The target is the CP-type G domain of YqeH, an uncharacterized protein from Bacillus subtilis.

Target sequence: LNILHGIGETDSLVVKIVDIFDFNGSWINGLQRLVGGNPILLVGNKADILPKSLKRERLIQWMKREAKELGLKPVDVFLVSAGRGQGIREVIDAIEHYRNGKDVYVVGCTNVGKSTFINRIIKEVSGEEDIITTSQFPGTTLDAIEIPLDDGSSLYDTPGIINN

Starting minibinder, 70 residues: NEEEEERRQEQYLIYFGLVLRFLRKLIKKGVVSEEELEKYYKDSREKLKKVLSDENFAKFEQIYEDFKAQ

Structure prediction before any mutation:
Amino acid sequence: LNILHGIGETDSLVVKIVDIFDFNGSWINGLQRLVGGNPILLVGNKADILPKSLKRERLIQWMKREAKELGLKPVDVFLVSAGRGQGIREVIDAIEHYRNGKDVYVVGCTNVGKSTFINRIIKEVSGEEDIITTSQFPGTTLDAIEIPLDDGSSLYDTPGIINN
Amino acid sequence: NEEEEERRQEQYLIYFGLVLRFLRKLIKKGVVSEEELEKYYKDSREKLKKVLSDENFAKFEQIYEDFKAQ
């Protein structure tokens, strides 16, 4: 997909969201290479379905190992429940830290909960969902949802990637 | 209402199957133990006996038995 190649030509933070229950099906082959030198933040969604007794630290360590086996080198790993709004503030803090003033691209396959995740971020940082604009992905004709950040940079919601 | 409750119970059964398969993956990776999976089932069974219809509780138990047979 040329979407990832276009991101690799930017200077940005890439946020990859996956469904923890279908980690391989949520995977984007070659993501590390295609985004160039841009850092990747890995977010596992749908953690609220799991038994409460299963500690988050164990899941995060598992995600780190799975990512390494699949060739991804994320700078950090988080768990969220986008549907419940859990873990969103921690991810926002990490995004601000790792992006260091640069644009953010949120990527993920279809059905991982990316739209819900983006909506939760919008609510937390702006309180208003109607500030979203539409722009095109770098180097493509595909539309991206753009959420302006308060330093002149933006967070982009990318089209869902269909993984066959 | 009756339709909404039936959908909720059907959705829970789907999630239950999903969680079982996920826990098995974690057991193979040494993240979770067999005892933890058995406790999850026993605790779930105790709670769901009180809230599921007889038909859906039978489906719940069948899901676990089918899962263990694999």
């Amino acid at each position: 997909l040329n979407i990832l190649h276009g991101i690799g030509e930017t200077d940005s933070l890439v946020v990859k969201i996956v469904d923890i229950f279908d980690f391989n099906g949520s995977w984007i082959n070659g993501l590390q290479r295609l985004v160039g030198g841009n850092p990747i933040l890995l977010v596992g969604n749908k953690a609220d379905i799991l038994p409460k007794s299963l500690k988050r630290e164990r899941l995060i360590q598992w995600m780190k190992r799975e990512a390494k086996e699949l060739g991804l080198k994320p700078v950090d790993v988080f768990l969220v429940s986008a549907g419940r709004g859990q873990g969103i503030r921690e991810v926002i803090d990490a995004i601000e830290h790792y992006r260091n003033g640069k644009d953010v691209y949120v990527v993920g396959c279809t059905n991982v909960g990316k739209s819900t995740f983006i909506n939760r971020i919008i609510k937390e940082v702006s309180g208003e969902e109607d500030i979203i604009t539409t722009s095109q992905f770098p180097g493509t004709t595909l539309d991206a949802i753009e959420i302006p950040l308060d330093d002149g940079s933006s967070l982009y919601d990318t089209p869902g990637i269909i993984n066959n | 209402n009756e339709e909404e409750e039936e959908r909720r119970q059907e959705q829970y059964l789907i999630y239950f199957g999903l969680v079982l398969r996920f826990l098995r993956k974690l057991i193979k990776k040494g993240v979770v133990s067999e005892e933890e999976l058995e406790k999850y089932y026993k605790d779930s069974r105790e709670k769901l006996k009180k809230v599921l219809s007889d038909e859906n509780f039978a489906k719940f138990e069948q899901i676990y038995e089918d899962f263990k047979a694999q």

All structures and binding effects described here are predicted by computation, and none has been measured.

## E36W

What happens when E36W puts a tryptophan in the binder's second helix? The modelled interface deteriorates, and the starting design remains the parent. Glu36 forms a salt bridge with the target's Arg58, whereas tryptophan lies against the target's Pro51, Ser53 and Leu54. The binder's Val19 also loses touch with the target's Phe21 and Ile49, so the bulky ring may make its contacts at the expense of packing elsewhere.

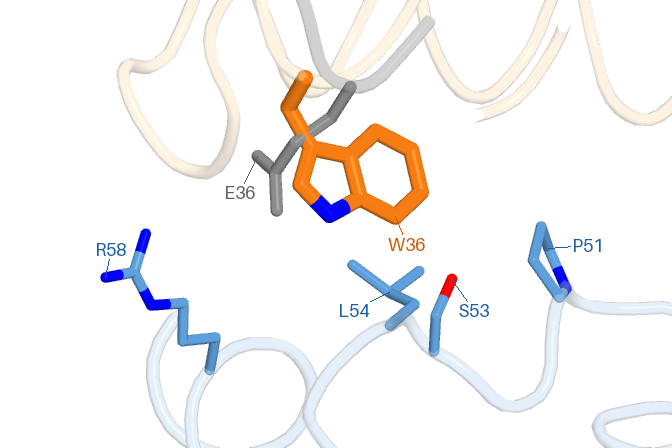
E36W beside the target's Pro51, Ser53, Leu54 and Arg58, with the old side chain gray, the new one orange and target residues blue. Throughout, dashed lines are the polar contacts of just the one model drawn; the text follows the consensus of the predictions, so the two can differ.

## Y15F and V32D

How does the binder fare with Y15F in its first helix and V32D in the following loop? This mutant comes out behind in the prediction and is dropped. In the parent, Tyr15 rests on the target's Ile49, and Val32 grazes the target's Leu54 and Arg58. The mutant cannot be placed reliably on the target, so no contacts are available to explain the loss.

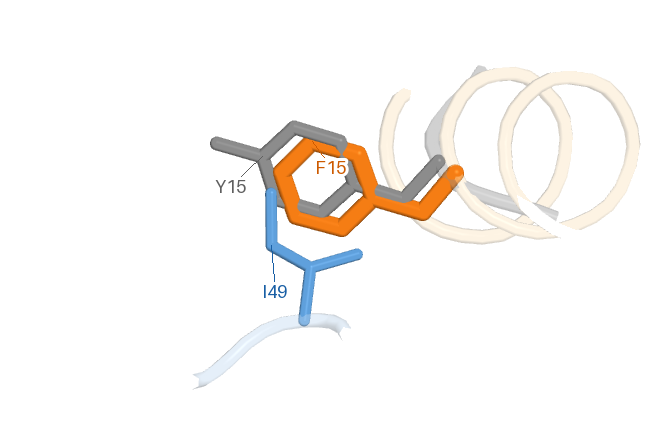
Y15F with the target's Ile49.

## Y15N

What if Y15N replaces that tyrosine with a small, polar amide? The modelled interface improves, and this mutant becomes the parent. Asn15 still meets the target's Ile49, so an aromatic ring appears unnecessary there. The binder's Val19 and Val31 stop packing against the target's Pro51 and Arg58, respectively, and these losses do not explain the gain.

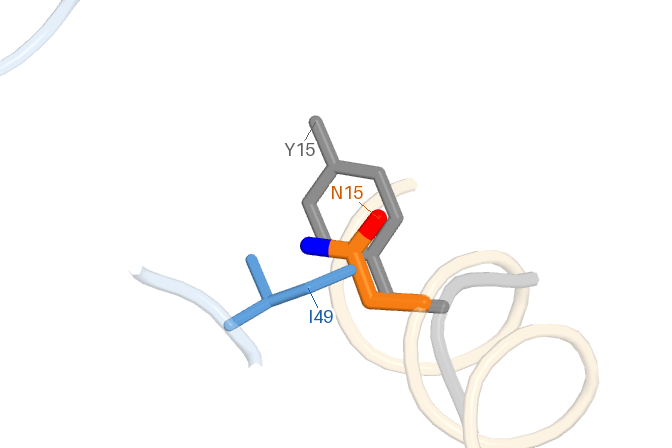
Y15N with the target's Ile49.

## N15L and L18V

Do N15L and L18V, both aliphatic replacements, suit the first helix? The pair comes out far behind in the prediction and is discarded. Leu15 only brushes the target's Ile49, and Val19 loses contact with it, while the shorter Val18 still reaches the target's Phe21. New contacts from the binder's Leu23 and Val31 to the target's Pro51 and Arg58 do not compensate. Looser packing around Ile49 may be responsible, but neither mutation can be blamed alone.

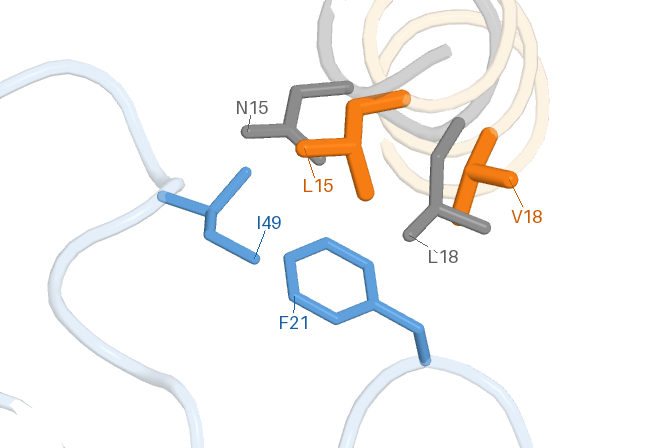
N15L and L18V with the target's Phe21 and Ile49.

## F22L and L23Y

What comes of shifting an aromatic ring one place along the first helix with F22L and L23Y? The modelled interface improves, and both mutations pass into the parent. Leu22 keeps phenylalanine's contacts with the target's Phe21 and Trp62 but gives up Leu50 and Leu59. Tyr23 settles against the target's Pro51, where Leu23 only skimmed Leu54.

Nearby, the binder's Val19, Leu26 and Lys29 gain contacts with the target's Pro51, Leu59 and Trp62, respectively. The helix may sit better on this hydrophobic surface, although this mutant cannot show which mutation matters.

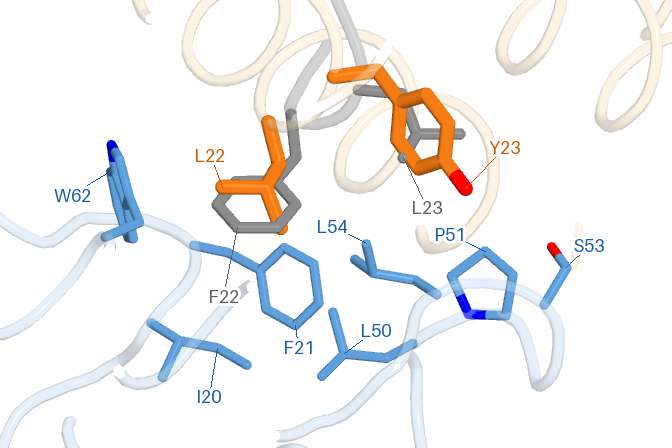
F22L and L23Y among the target's Ile20, Phe21, Leu50, Pro51, Ser53, Leu54 and Trp62.

## V31M

Is a longer, flexible side chain useful in the binder's loop, as in V31M? The mutant falls behind in the prediction, so valine stays. Met31 retains the backbone hydrogen bond to the target's Arg58 and the contact with Trp62, but its packing moves from Arg58 to Gln61 and Arg65. Amid other rearrangements, the binder's Leu26 loses the target's Leu59. Compact valine probably lets its neighbours fit better.

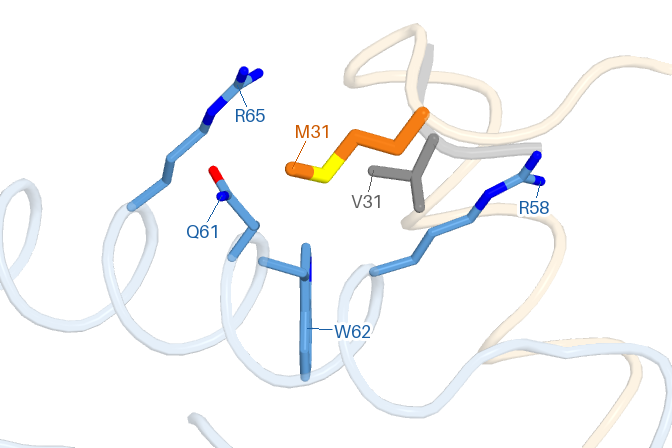
V31M with the target's Arg58, Gln61, Trp62 and Arg65.

## V32W

How does the next loop position respond to the large ring of V32W? The modelled interface deteriorates sharply, and the parent is kept. Valine makes only glancing contact with the target's Leu54 and Arg58, while tryptophan presses against both and against Ser53. The binder's Tyr23 gains a hydrogen bond to that serine, but its Leu26 parts from the target's Leu59. The ring may crowd the loop, though the contacts hardly account for so large a drop.

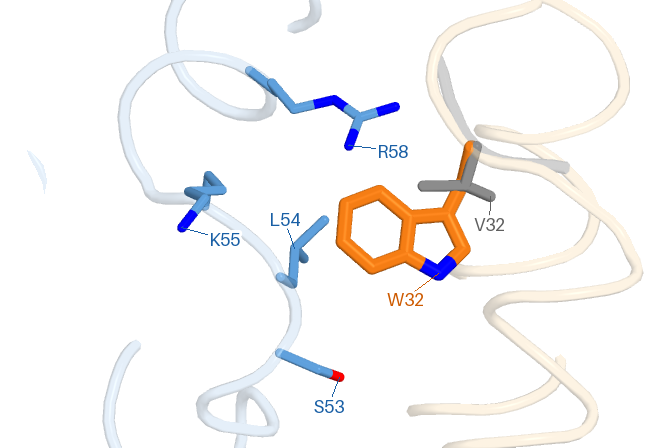
V32W with the target's Ser53, Leu54, Lys55 and Arg58.

## Y12Q

Does Y12Q, earlier in the first helix, make a difference? It comes out slightly ahead in the prediction and is carried forward. Neither tyrosine nor glutamine makes lasting contact with the target, so the interface offers no explanation. Glutamine generally suits an exposed helix, which might contribute to the small gain.

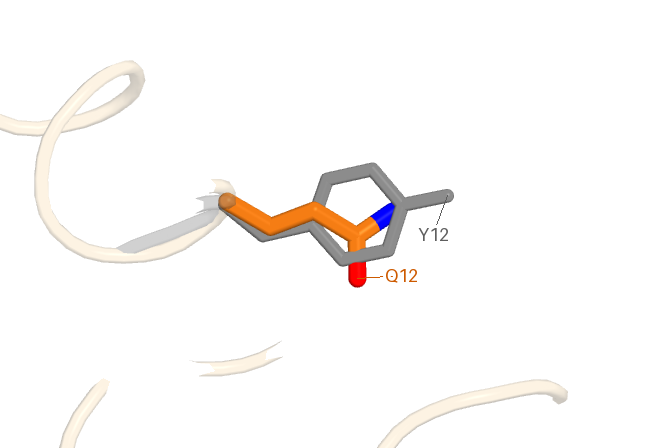
Y12Q, with no target residue close enough to be drawn.

## V32T

What if V32T keeps the loop residue's branched shape but exchanges a methyl for a hydroxyl? The modelled interface deteriorates, and the mutation is set aside. Thr32 still grazes the target's Arg58 but no longer Leu54. Further off, the binder's Val19 loses the target's Phe21 and Ile49, and its Tyr23 loses the target's Pro51. A small nonpolar residue here may help position the binder despite touching the target so lightly.

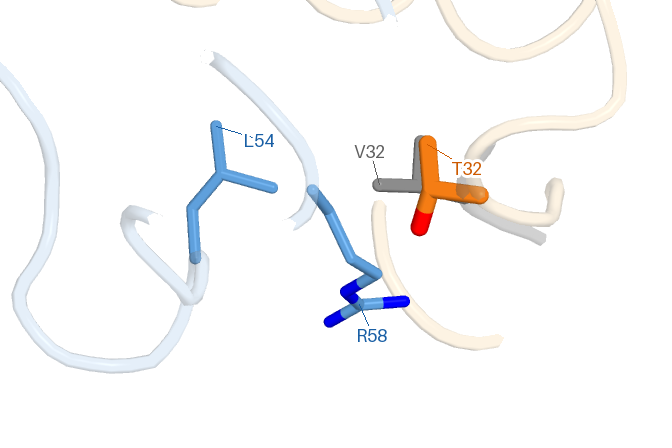
V32T with the target's Leu54 and Arg58.

## N15L and V32D

How do N15L in the first helix and V32D in the loop work together? They leave the mutant far behind in the prediction, and neither is kept. Leu15 touches the target's Ile49, as asparagine does, and Asp32 gains a salt bridge with the target's Arg58. Yet despite some new packing elsewhere, the binder's Val19 and Tyr23 lose the same contacts as with V32T. That resemblance suggests a cost to polarity at position 32, although N15L may share the responsibility.

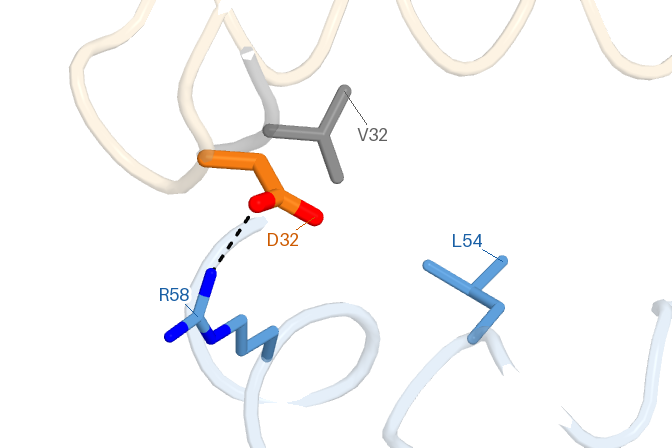
V32D with the target's Leu54 and Arg58.

## L18M

What does L18M, an exchange of hydrophobic residues in the first helix, do? The prediction is about level, so the parent keeps leucine. Both side chains rest on the target's Phe21. The binder's Leu22 gains the target's Leu59 while its Val19 loses the target's Ile49. Either nonpolar chain seems an adequate partner for the phenyl ring.

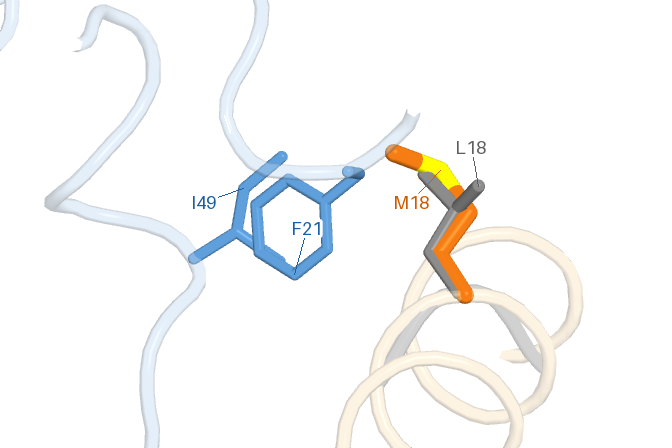
L18M with the target's Phe21 and Ile49.

## L18E

And if L18E puts a charge at the same position? The modelled interface deteriorates, and leucine again stays. Glu18 still reaches the target's Phe21, and no other contact changes. The likely cause is chemical: a carboxylate prefers water or a positive partner, and it covers a phenyl ring less favorably than leucine or methionine does.

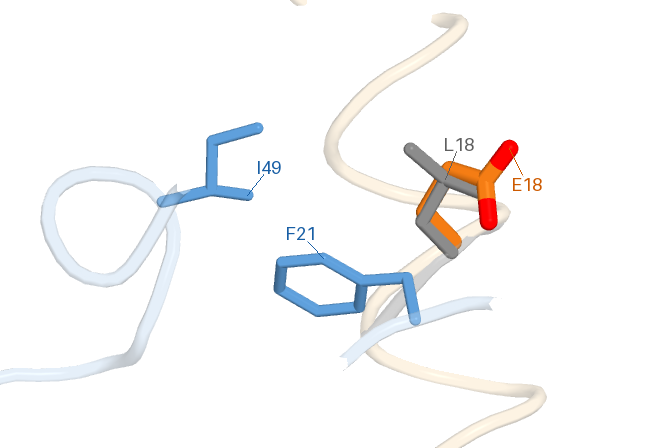
L18E with the target's Phe21 and Ile49.

## Y23W

How does enlarging a ring in the first helix with Y23W turn out? This mutant comes out behind in the prediction and is dropped. Trp23 keeps tyrosine's contact with the target's Pro51 and adds Leu54. Other packing appears too, but the binder's Val31 loses its backbone hydrogen bond to the target's Arg58, and its Val19 leaves the target's Phe21. The larger ring may nudge the binder out of position.

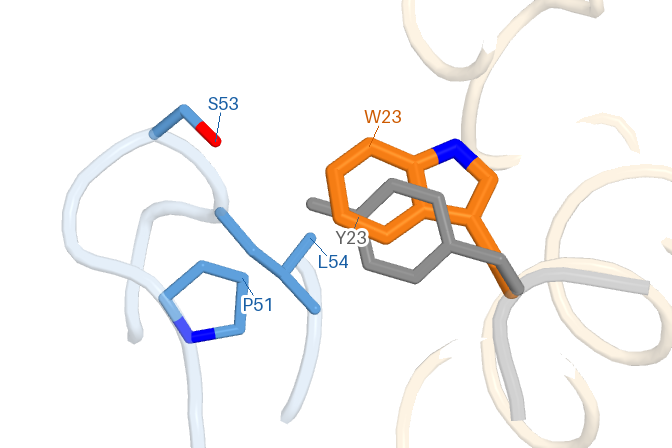
Y23W with the target's Pro51, Ser53 and Leu54.

## E36Q and Y40F

What follows when E36Q and Y40F remove a charge and a hydroxyl from the second helix? The modelled interface holds about steady, and the parent is unchanged. Phe40 lies on the target's Pro51 just as tyrosine does. Gln36 gives up the salt bridge to the target's Arg58, which gains a hydrogen bond from the backbone of the binder's Gly30. The salt bridge therefore seems dispensable, at least in this pairing.

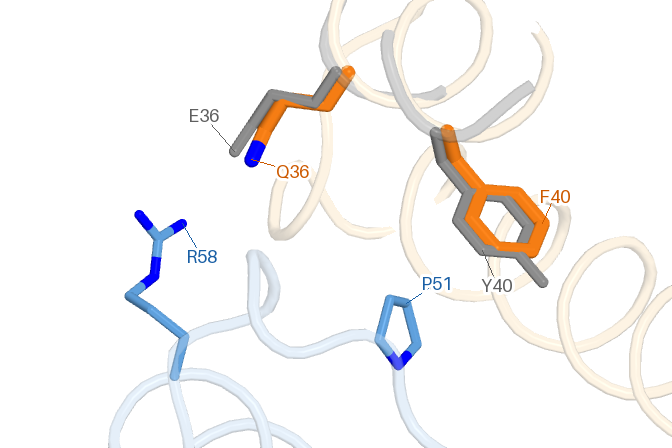
E36Q and Y40F with the target's Pro51 and Arg58.

## L18E and S33T

Does L18E behave differently alongside the loop mutation S33T? The pair also ends up behind in the prediction and is not kept. Glu18 remains against the target's Phe21, while the binder's Val19 loses the target's Ile49. Neither serine nor threonine at position 33 engages the target consistently. Since L18E is unfavorable alone, its charge is the likelier cause.

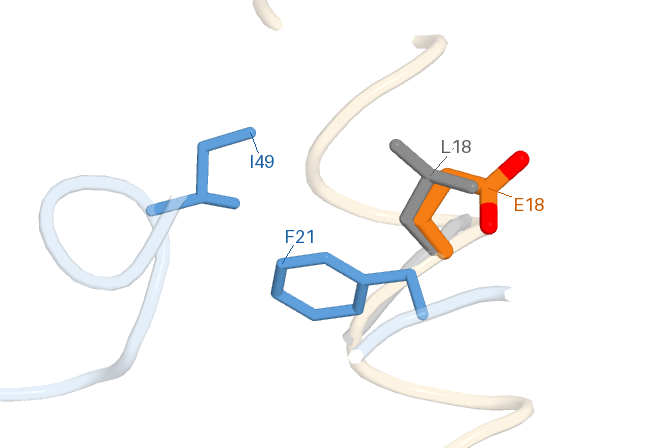
L18E beside the target's Phe21 and Ile49.

## N15W

What happens when N15W returns an aromatic ring to this spot in the first helix? The modelled interface deteriorates, so asparagine stays. Trp15 meets the target's Ile49, as Asn15 does, but the binder's Val19 loses the target's Phe21. With both tyrosine and tryptophan trailing asparagine, the position appears to favor something smaller or more polar.

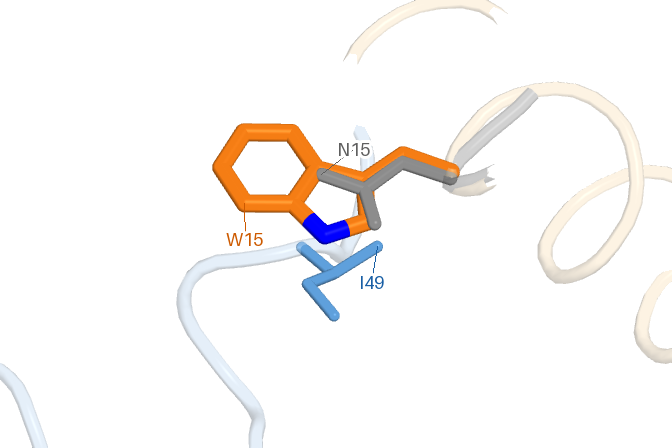
N15W with the target's Ile49.

## Y23L

What if Y23L restores the original leucine in the first helix? The mutant is roughly even with the parent in the prediction, and tyrosine is retained. Leu23 loses the target's Pro51 and finds no stable replacement, while the binder's Leu26 and Val31 lose packing against the target's Leu59 and Arg58. That this costs so little suggests that F22L supplies most of the earlier joint gain.

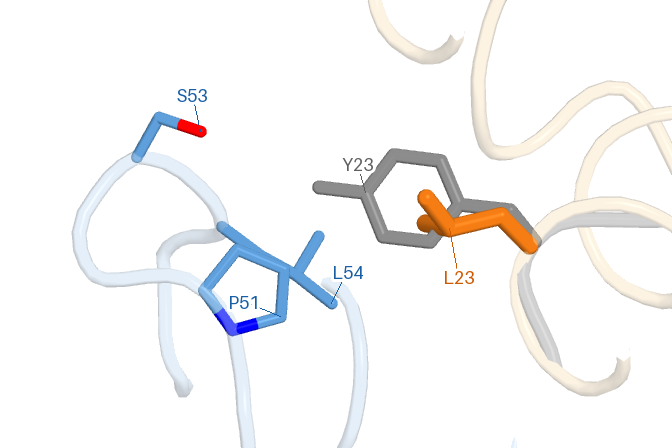
Y23L with the target's Pro51, Ser53 and Leu54.

## V31W

How does the binder's loop take to V31W? The modelled interface deteriorates greatly, and the mutation is rejected. Trp31 contacts the target's Leu54 and Arg58, but loses Trp62 and the backbone hydrogen bond to Arg58. The whole binder shifts, forming other contacts while its Asn15, Val19 and Leu26 leave the target's Ile49, Pro51 and Leu59, respectively. As with methionine, the side chain is probably too large for valine's place.

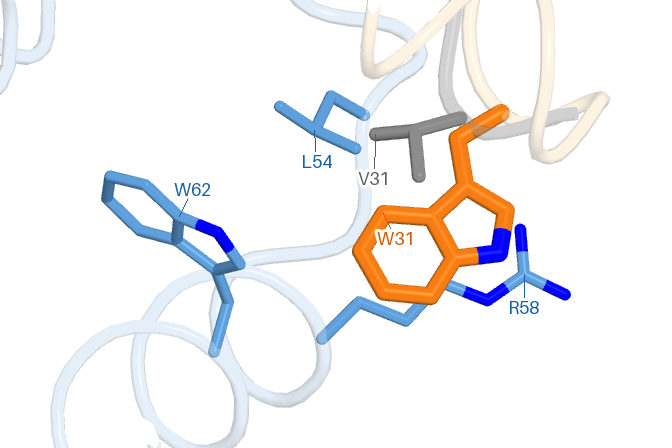
V31W with the target's Leu54, Arg58 and Trp62, the old binder laid onto the new pose.

## What the predictions favor

The best design is the Y12Q mutant, which also carries Y15N, F22L and L23Y. It comes out far ahead of the starting design in the prediction, and its interface is modelled with confidence.

Final sequence: NEEEEERRQEQQLINFGLVLRLYRKLIKKGVVSEEELEKYYKDSREKLKKVLSDENFAKFEQIYEDFKAQ

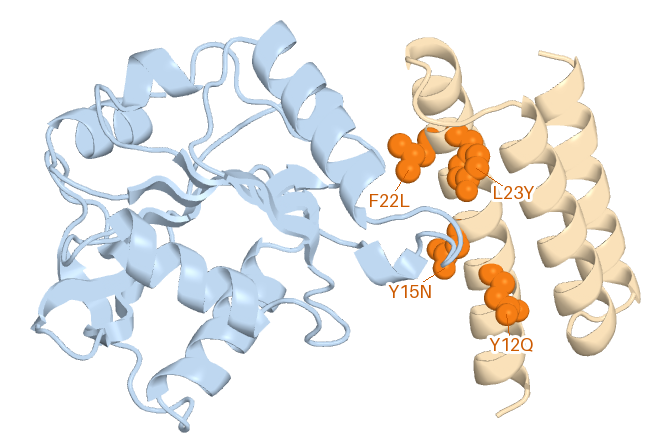
The final complex, with the target pale blue, the binder pale orange and side chains that differ from the start as orange spheres.

The predictions favor a first helix with an aliphatic face, on which Leu18, Val19, Leu22 and Leu26 together cover the target's Phe21, Ile49, Pro51, Leu54, Leu59 and Trp62. Binder position 18 accepts leucine or methionine, position 23 accepts tyrosine or leucine, and asparagine does best among the residues tried at position 15. The binder's Lys29 pairs with the target's Glu66 and Glu69, although it, like Val19 and Leu26, is never tested by mutation.

In the loop, the predictions favor valine at both 31 and 32, with Val31 lying against the target's Trp62 and making a backbone hydrogen bond to Arg58. In the second helix, an aromatic ring at position 40 covers the target's Pro51, while the salt bridge from the binder's Glu36 appears optional.

They disfavor a negative charge at binder position 18, a polar residue at 32, a longer side chain at 31, and tryptophan at 15, 23, 31, 32 or 36. On this target, extra bulk often adds local contacts while the modelled interface as a whole deteriorates.